# Cupin and a Nanobody, Swap by Swap

The target is cupin from Alphaproteobacteria, and the binder is a nanobody. Both are numbered straight along the chains shown.

Target sequence: MALQHAKSGEVIHLGALAPERGAAGTAALVKSDRFEAIHLVVPAGSTIPPHHVAGYLTLHCLEGRVTLGPTNIALGAGDWVYLERGDQHSVQGIEDARLLLTILFDTPPTP

Starting binder sequence: QVQLVESGGGLVQPGRSLRLSCAASGYRSIIYLEAWYRQAPGKQRELVASIDIFGKTKYADSVKGRFTISRDNGKNTVYLQMNSLKPEDTAVYYCNVNYGEYWGQGTQVTVSS

Backbone model:
């Protein structure tokens, strides 16, 4: 089942995200040729392994608590961090967490 | 462009094994779900196995205990180990990323005496 992405100008209420927008699990809210925004769900005790992304990224912890490894950076609700390209971090849930992940792509996709 | 390339299909006798691979290239974002689907002639495409970003797996009842999905995060590759193959496993197997966002071209698996 394809998940529904946000439309230009549509207001998304991240505190009350609807199930069809991925509230139950990790899903993209927006995908474009310049950036992608992902609602990232990290249950306590779970770990997202490091990933290669083609650009810079930001993490905004909306709820809960995570740590980023191996640097051991802690994020709680309201905390925001950016990571430069090539910086690969795991994300470990300390408390059930939700984050807004935004990826800013370095280059457009190859035609 | 994102490409998913399946390999490992073929013709085998019942009771034998095959290992399917799906290599992703050109992907710029996070893969949070990877899955194998299959479609036999005259049937609808069905989920065979999935693995999420945390490593949690799900299997169709018809393949539990015989098939194993796994992932090599360092290579952006997902595998389907298919043991104890039966004629009813005959189908085109498709790799899928992120709930249908991208699909591979499919690889034929034929199980026949």
């Amino acid at each position: 089942m394809a998940l529904q992405h946000a439309k230009s100008g549509e207001v998304i209420h991240l505190g009350a995200l609807a199930p069809e927008r991925g509230a139950a699990g990790t899903a993209a809210l927006v995908k474009s040729d310049r950036f992608e925004a992902i609602h990232l769900v990290v249950p306590a005790g779970s770990t997202i392994p490091p990933h290669h992304v083609a650009g810079y990224l930001t993490l905004h912890c909306l709820e809960g608590r995570v740590t980023l490894g191996p640097t051991n950076i802690a994020l709680g609700a309201g905390d925001w961090v950016y990571l430069e390209r090539g910086d690969q971090h795991s994300v470990q849930g300390i408390e059930d967490a939700r984050l807004l992940l935004t990826i800013l792509f370095d280059t457009p996709p190859t035609p | 462009q994102v490409q998913l390339v399946e390999s490992g299909g073929g013709l085998v006798q019942p009771g034998r094994s095959l290992r399917l691979s799906c290599a992703a290239s050109g992907y710029r974002s996070i893969i949070y779900l990877e899955a194998w689907y299959r479609q036999a002639p005259g049937k609808q495409r069905e989920l065979v196995a999935s693995i999420d970003i945390f490593g949690k797996t799900k299997y169709a009842d018809s393949v539990k205990g015989r098939f194993t999905i796994s992932r090599d995060n360092g290579k952006n590759t997902v595998y389907l180990q298919m043991n104890s193959l039966k004629p009813e496993d005959t189908a085109v197997y498709y790799c899928n990323v992120n709930y249908g966002e991208y699909w591979g071209q499919g690889t034929q698996v034929t199980v026949s005496s």

Every structure and every binding effect described here was computed, not measured in a laboratory.

## Round 1: I30M and F54W

This round paired I30M in CDR1 with F54W in CDR2. Together, the two swaps were predicted to hurt binding, so the parent sequence stayed as it was. In the parent, the binder's Ile30 packed on the target's Leu101, while Phe54 covered Val42, Pro43, Ser46, Thr47 and Ile48. The model could not place either new side chain reliably, so the contacts do not explain the loss, nor do they show which swap caused it.

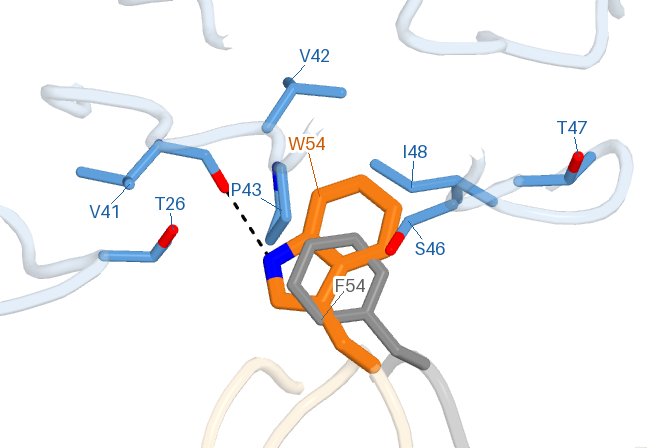
Close-up of F54W, with the old side chain in gray, the new one in orange and target residues including Pro43, Ser46 and Ile48 in blue. Each close-up shows one of several predicted models, with close polar atoms joined by dashes; the discussion ignores those that don't recur across predictions.

## Round 2: S29R, I30M and Y99W

Two CDR1 swaps, S29R and I30M, were joined by Y99W in CDR3. With all three adopted, the binder was predicted to hold the target more loosely, and the parent was kept. Ser29 had hydrogen-bonded to the target's Glu36, Ile30 had packed on Leu101, and Tyr99 had rested on Leu3. Arginine's positive charge might have been expected to suit Glu36, but no dependable placement emerged for any of the three, so the cause stays open.

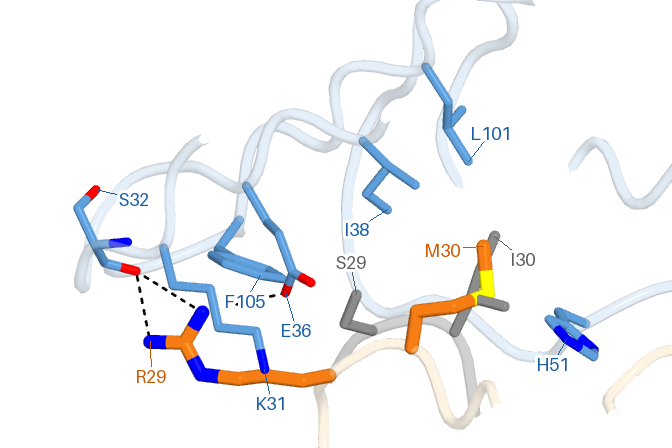
Close-up of S29R and I30M near the target's Glu36, Ile38 and Leu101.

## Round 3: I30L, L33Y and F54L

Here I30L and L33Y changed CDR1 while F54L changed CDR2. The interaction with the target was predicted to benefit, and all three swaps were carried forward. Leu30 now packed on the target's Ile38 and His51 instead of Leu101. Residue 33 had no steady target contact before or after. Leu54 kept only Pro43 and Ser46 from the larger patch under Phe54, so contact at that position shrank even as the prediction improved. Elsewhere, Tyr27 gained a hydrogen bond to the target's Lys31. The credit belongs to the trio, not to any one member.

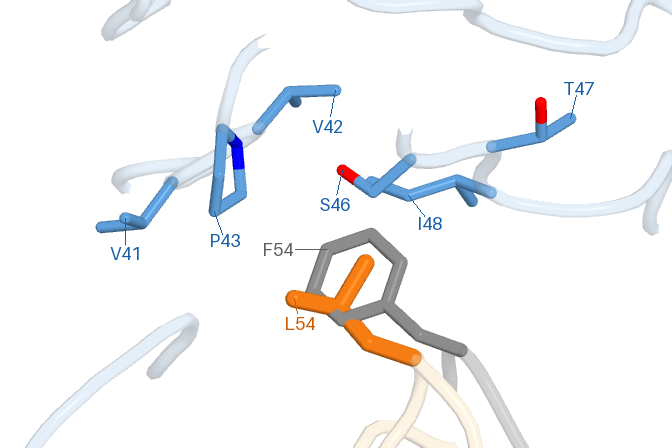
Close-up of F54L beside the target's Pro43, Ser46 and Ile48.

## Round 4: N98D

This single swap, N98D, sat in CDR3. Compared with the parent sequence, it was predicted to enhance affinity for the target, and it was carried forward. Asn98 had made no steady target contact; Asp98 formed a salt bridge with the target's Lys31. The likely reason is charge: aspartate is negative and lysine positive, whereas asparagine is neutral. The model also showed new hydrogen bonds from Arg28 to the backbone of Asp33 and from Glu101 to His5.

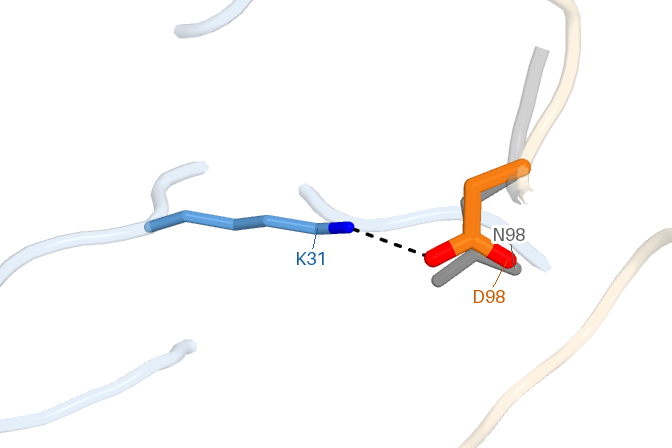
Close-up of N98D facing the target's Lys31.

## Round 5: R28F, Y32F and L54F

Three phenylalanines went in at once: R28F and Y32F in CDR1, and L54F in CDR2. Predicted binding worsened sharply, and the parent did not change. Arg28 had hydrogen-bonded to the backbones of the target's Asp33 and Thr107 and packed on Ala54, Phe105 and Pro109. Tyr32 had hydrogen-bonded to the backbone of Ala28. Phenylalanine cannot make such side-chain hydrogen bonds, which may have contributed, but none of the new side chains was placed with confidence.

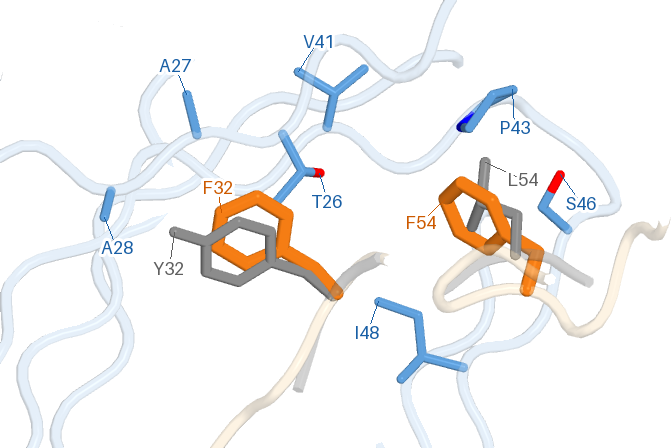
Close-up of L54F and Y32F, with the target's Ala28, Pro43 and Ser46 among the residues drawn.

## Round 6: Y27L, L30K and Y99D

This set combined Y27L and L30K in CDR1 with Y99D in CDR3. The three swaps together were predicted to hurt binding badly, and the parent was retained. Tyr27 had hydrogen-bonded to the target's Lys31, and Leu30 had packed on Ile38 and His51; Tyr99 had only light contact around Met1, Ala2, Thr26 and Ala27. Putting a charged lysine where a greasy leucine had met Ile38 is a plausible liability. The new poses were too uncertain to test that idea or to divide the blame.

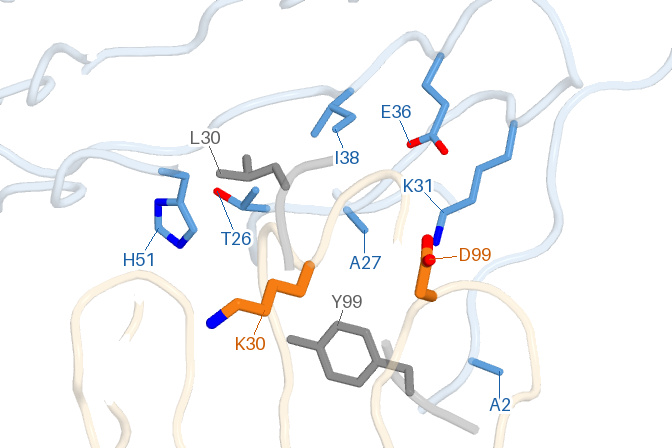
Close-up of Y99D and L30K, laid onto the earlier design's pose, near the target's Ala27, Ile38 and His51.

## Round 7: R28V, S29Y and Y99I

R28V and S29Y altered neighbors in CDR1, and Y99I altered CDR3. Once they were adopted, the binder was predicted to bind more loosely, so none was kept. Val28 lost every steady contact Arg28 had made. Tyr29 gave up the hydrogen bond to the target's Glu36 but packed on Ala54 and Phe105 and hydrogen-bonded to the backbone of Thr107. Ile99 packed on Leu3. These gains did not offset the losses in the prediction, perhaps because valine is too short and uncharged to replace arginine.

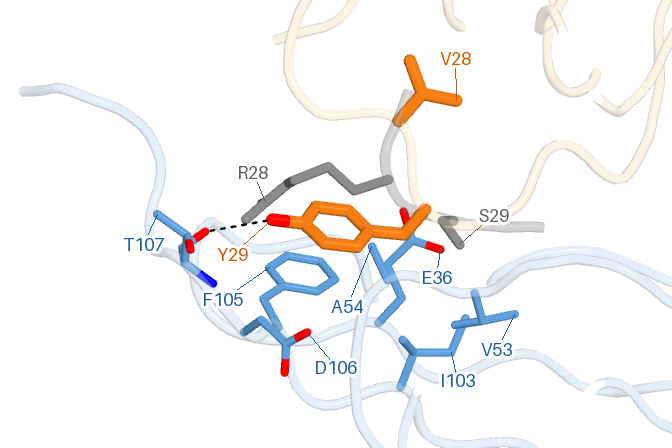
Close-up of S29Y and R28V around the target's Glu36, Ala54, Phe105 and Thr107.

## Round 8: L30I and E101D

L30I returned CDR1 position 30 to isoleucine, while E101D shortened an acidic side chain in CDR3. The interaction between this variant and the target was predicted to benefit, and both swaps were carried forward. Ile30 packed on the target's Ile38 and His51, just as Leu30 had. Asp101 kept the salt bridge to Lys31 and the hydrogen bond to His5. Tyr27 even lost its hydrogen bond to Lys31, so the listed contacts do not account for the gain.

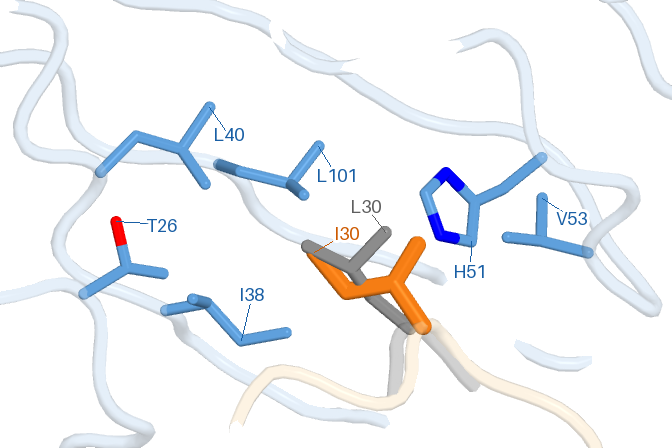
Close-up of L30I beside the target's Ile38 and His51.

## Round 9: R28G

R28G, tried alone, removed the side chain at this CDR1 position. Compared with the parent sequence, it was predicted to reduce affinity for the target, and it was dropped. Gly28 kept the backbone-to-backbone hydrogen bond with the target's Ala54. It lost the side-chain hydrogen bonds to the backbones of Asp33 and Thr107, along with the packing on Ala54, Phe105 and Pro109. Since glycine has no side chain to supply these, their loss probably explains the result.

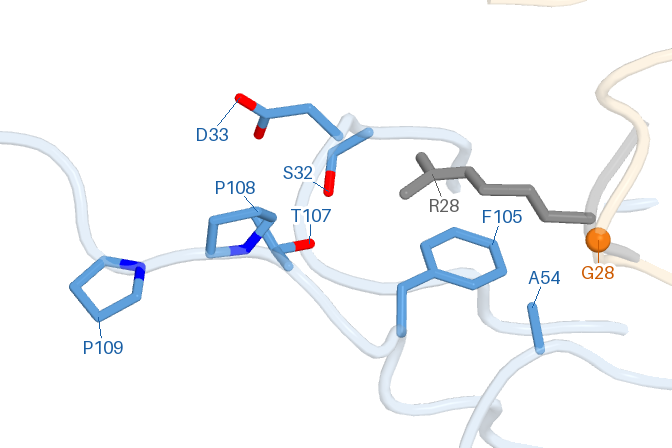
Close-up of R28G near the target's Asp33, Ala54, Phe105 and Thr107.

## Round 10: R28F, Y32F and L54F

The phenylalanine trio, R28F, Y32F and L54F, was tried again on the newer parent. Predicted binding again worsened sharply, and the parent stood. This time the poses were clearer. Phe28 only grazed the target, and Phe32 still packed on Thr26, Ala27 and Ala28 but lost the hydrogen bond to Ala28's backbone. Phe54 added Thr47 and Ile48 to its contacts. The wider greasy contact did not make up for the lost polar ones, though the trio does not separate their effects.

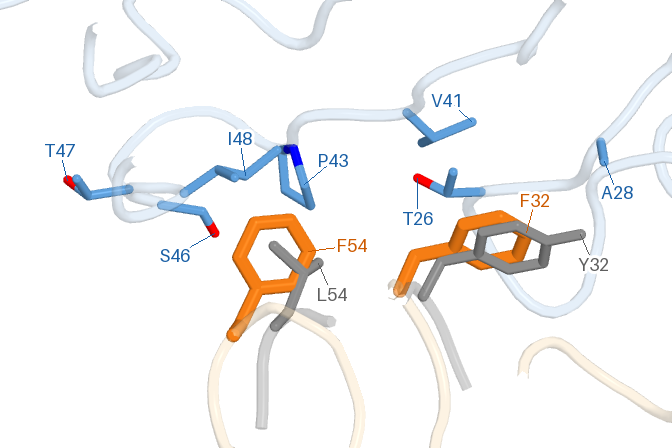
Close-up of Y32F and L54F, showing the target's Ala28, Pro43, Thr47 and Ile48 among others.

## Round 11: I30V, D101E and Y102D

I30V trimmed CDR1, while D101E and Y102D changed adjacent CDR3 residues. As a set, they were predicted to hurt binding badly, and the parent was kept. Ile30 had packed on the target's Ile38 and His51; Asp101 had bridged to Lys31 and hydrogen-bonded to His5; Tyr102 had only brushed Lys31 and Glu36. None of the replacements had a trustworthy pose, so the contacts cannot say which swap did the damage.

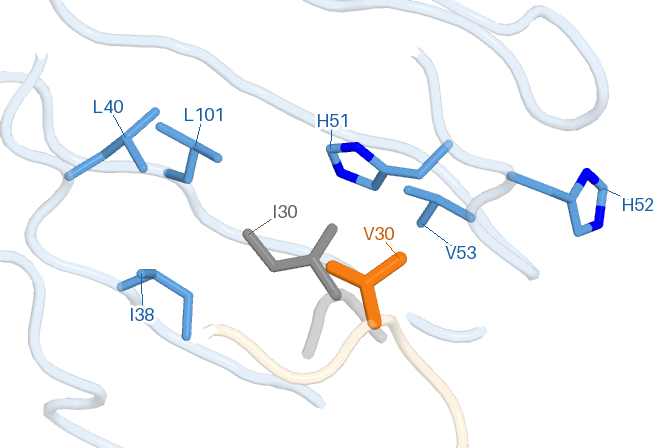
Close-up of I30V near the target's Ile38, His51 and Leu101.

## Round 12: I53Q

I53Q was a lone CDR2 swap from a greasy side chain to a polar one. Once it was adopted, the binder was predicted to bind the target more loosely, so Ile53 remained. Ile53 had packed on the target's Thr26, Ile48 and His51. Gln53 gained a hydrogen bond to Thr26 and kept Ile48, but no longer packed on His51. A polar side chain is probably less at home against Ile48, and the new hydrogen bond did not compensate.

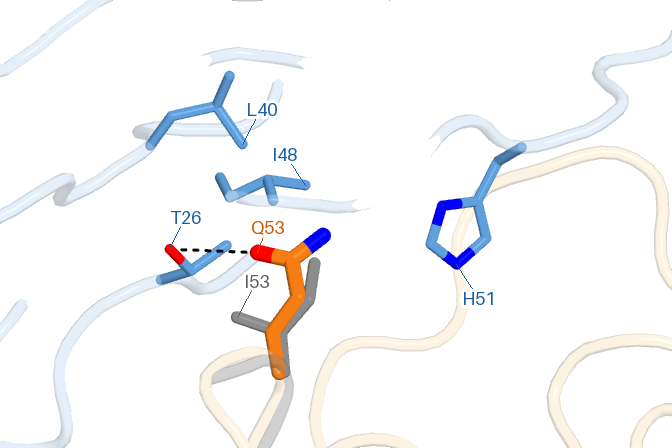
Close-up of I53Q among the target's Thr26, Ile48 and His51.

## Round 13: S29T, D101N and Y102L

S29T changed CDR1, and D101N and Y102L changed CDR3. The interaction with the target was predicted to suffer greatly, leaving the parent in place. Ser29 had hydrogen-bonded to the target's Glu36 and packed on Phe105, while Asp101 had its salt bridge to Lys31. Asparagine is neutral and cannot form that bridge, a likely cost, but the uncertain poses leave the three effects entangled.

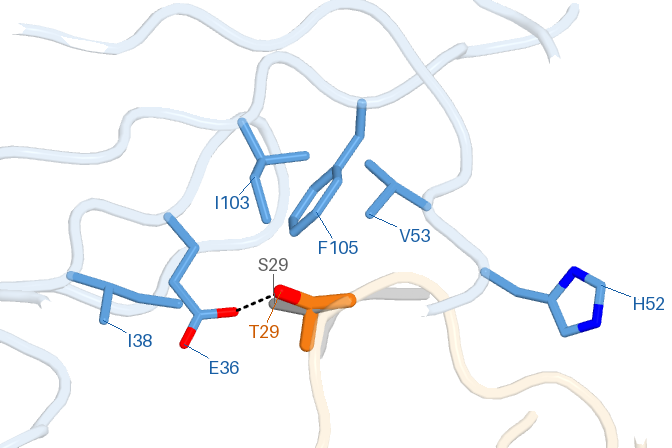
Close-up of S29T near the target's Glu36 and Phe105.

## Round 14: L54W

L54W put a large aromatic side chain in CDR2, with nothing else changed. Compared with the parent sequence, it was predicted to reduce affinity for the target, and it was not kept. Trp54 actually touched more: Val41, Val42, Thr47 and Ile48 joined Pro43 and Ser46, and it hydrogen-bonded to the backbone of Val41. Meanwhile, the binder's Ile30 lost Ile38 and Ile53 lost His51. The bulk of tryptophan may have disturbed those neighbors.

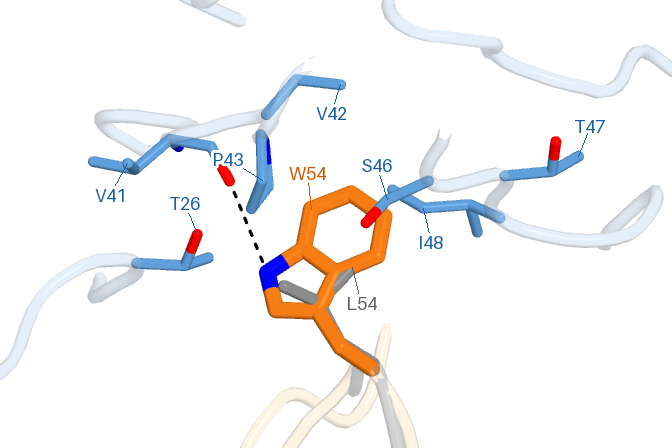
Close-up of L54W over the target's Val41, Pro43, Ser46 and Ile48.

## Round 15: S29K, Y32H and Y102E

S29K and Y32H fell in CDR1, and Y102E in CDR3. Predicted binding worsened sharply, and the parent was unchanged. Ser29 had hydrogen-bonded to the target's Glu36, and Tyr32 had packed on Thr26, Ala27, Ala28 and Lys31 while hydrogen-bonding to the backbone of Ala28. No replacement settled into a reliable position, so the contacts leave the cause unresolved.

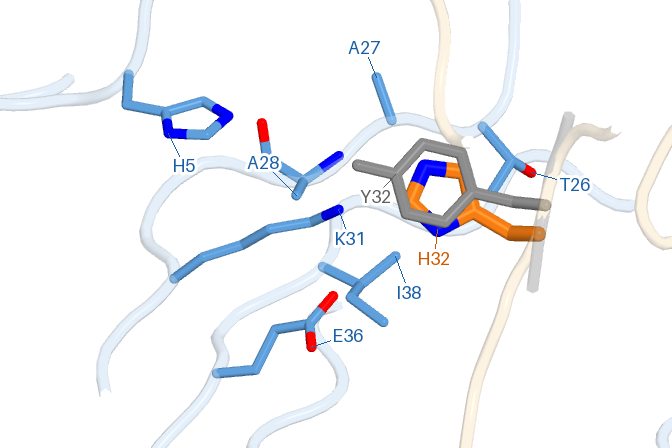
Close-up of Y32H around the target's Thr26, Ala28 and Lys31.

## Round 16: L54F

L54F tested phenylalanine in CDR2 on its own. The swap was predicted to hurt binding, and Leu54 was retained. Phe54 kept Pro43 and Ser46 and added the target's Thr47 and Ile48, while the binder's Ile53 lost its packing on Thr26. As with tryptophan, the larger aromatic reached more of the target at a neighbor's expense, which may be why it did not help.

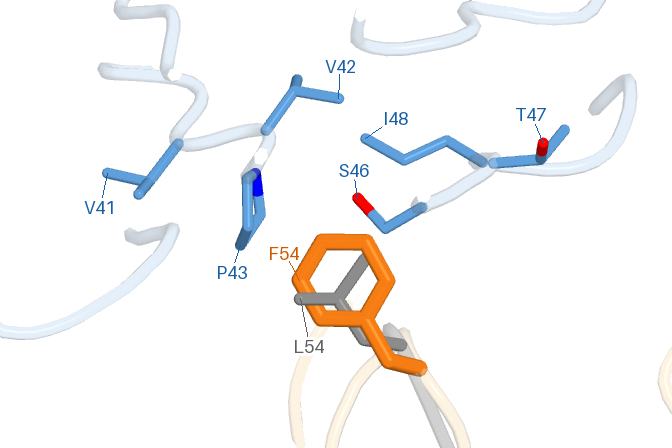
Close-up of L54F beside the target's Pro43, Ser46, Thr47 and Ile48.

## Round 17: Y102S

Y102S, alone in CDR3, replaced a large aromatic side chain with a small polar one. Once it was adopted, the binder was predicted to bind far more loosely, so Tyr102 stayed. Tyr102 had barely met the target's Lys31 and Glu36, and Ser102 had no steady contact. Next door, Asp101 lost its hydrogen bond to His5 and its packing on Lys31. Perhaps tyrosine's bulk helps support that neighbor, as its own slight contacts hardly explain so large a drop.

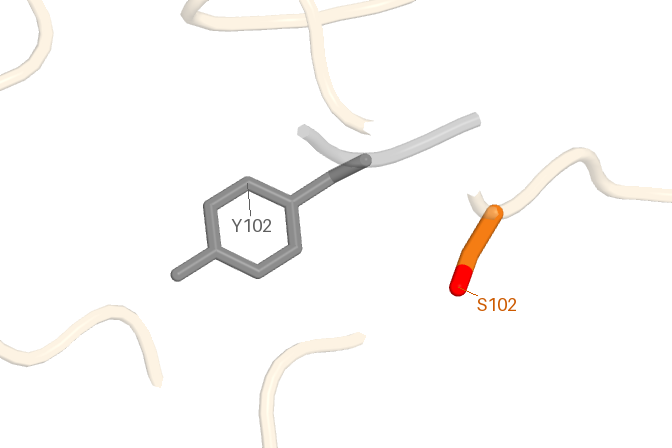
Close-up of Y102S, with the old binder laid onto the new pose and no target residue close enough to be drawn.

## The final design

The overall best was the parent sequence that emerged from Round 8. It differs from the start by L33Y, F54L, N98D and E101D, and was predicted to bind far better, with moderate confidence in its modelled interface.

Final binder sequence: QVQLVESGGGLVQPGRSLRLSCAASGYRSIIYYEAWYRQAPGKQRELVASIDILGKTKYADSVKGRFTISRDNGKNTVYLQMNSLKPEDTAVYYCNVDYGDYWGQGTQVTVSS

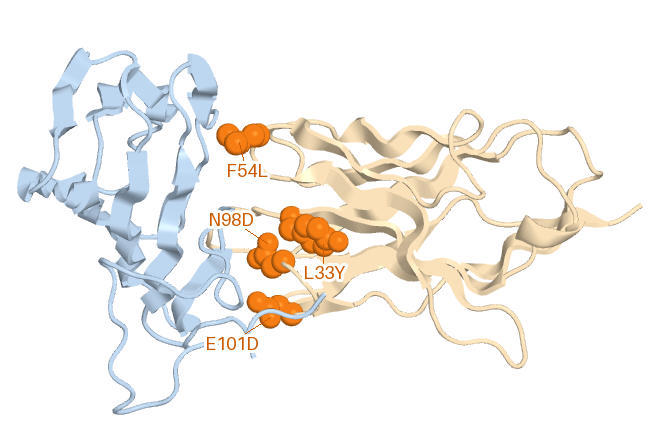
The whole final complex, with the target in pale blue, the binder in pale orange and the side chains that differ from the start as orange spheres.

## What this target wants from a binder

The predictions favor acidic side chains in CDR3 facing the target's Lys31. Asp98 has the clearest support, because N98D was tested alone. Asp101 also bridges to Lys31, but its advantage over glutamate was never isolated, and its neutral replacement was tried only alongside other swaps.

In CDR1, they favor a long, positively charged arginine at position 28, able to reach the backbones of Asp33 and Thr107; glycine alone was worse, and valine and phenylalanine appeared only in losing sets. Tyr32 and Ser29 look worth keeping for their hydrogen bonds to Ala28's backbone and to Glu36, though neither was tested alone. Position 30 seems to suit a greasy side chain against Ile38 and His51, with the choice between leucine and isoleucine unsettled.

In CDR2, the predictions favor greasy Ile53 over glutamine, and a mid-sized leucine at 54 over phenylalanine or tryptophan, even though both aromatics touch more of the target. Tyr102 is best left alone despite its slight contact. The best choice at 99, and the value of Tyr33, remain open. Above all, more contact did not reliably mean stronger predicted binding.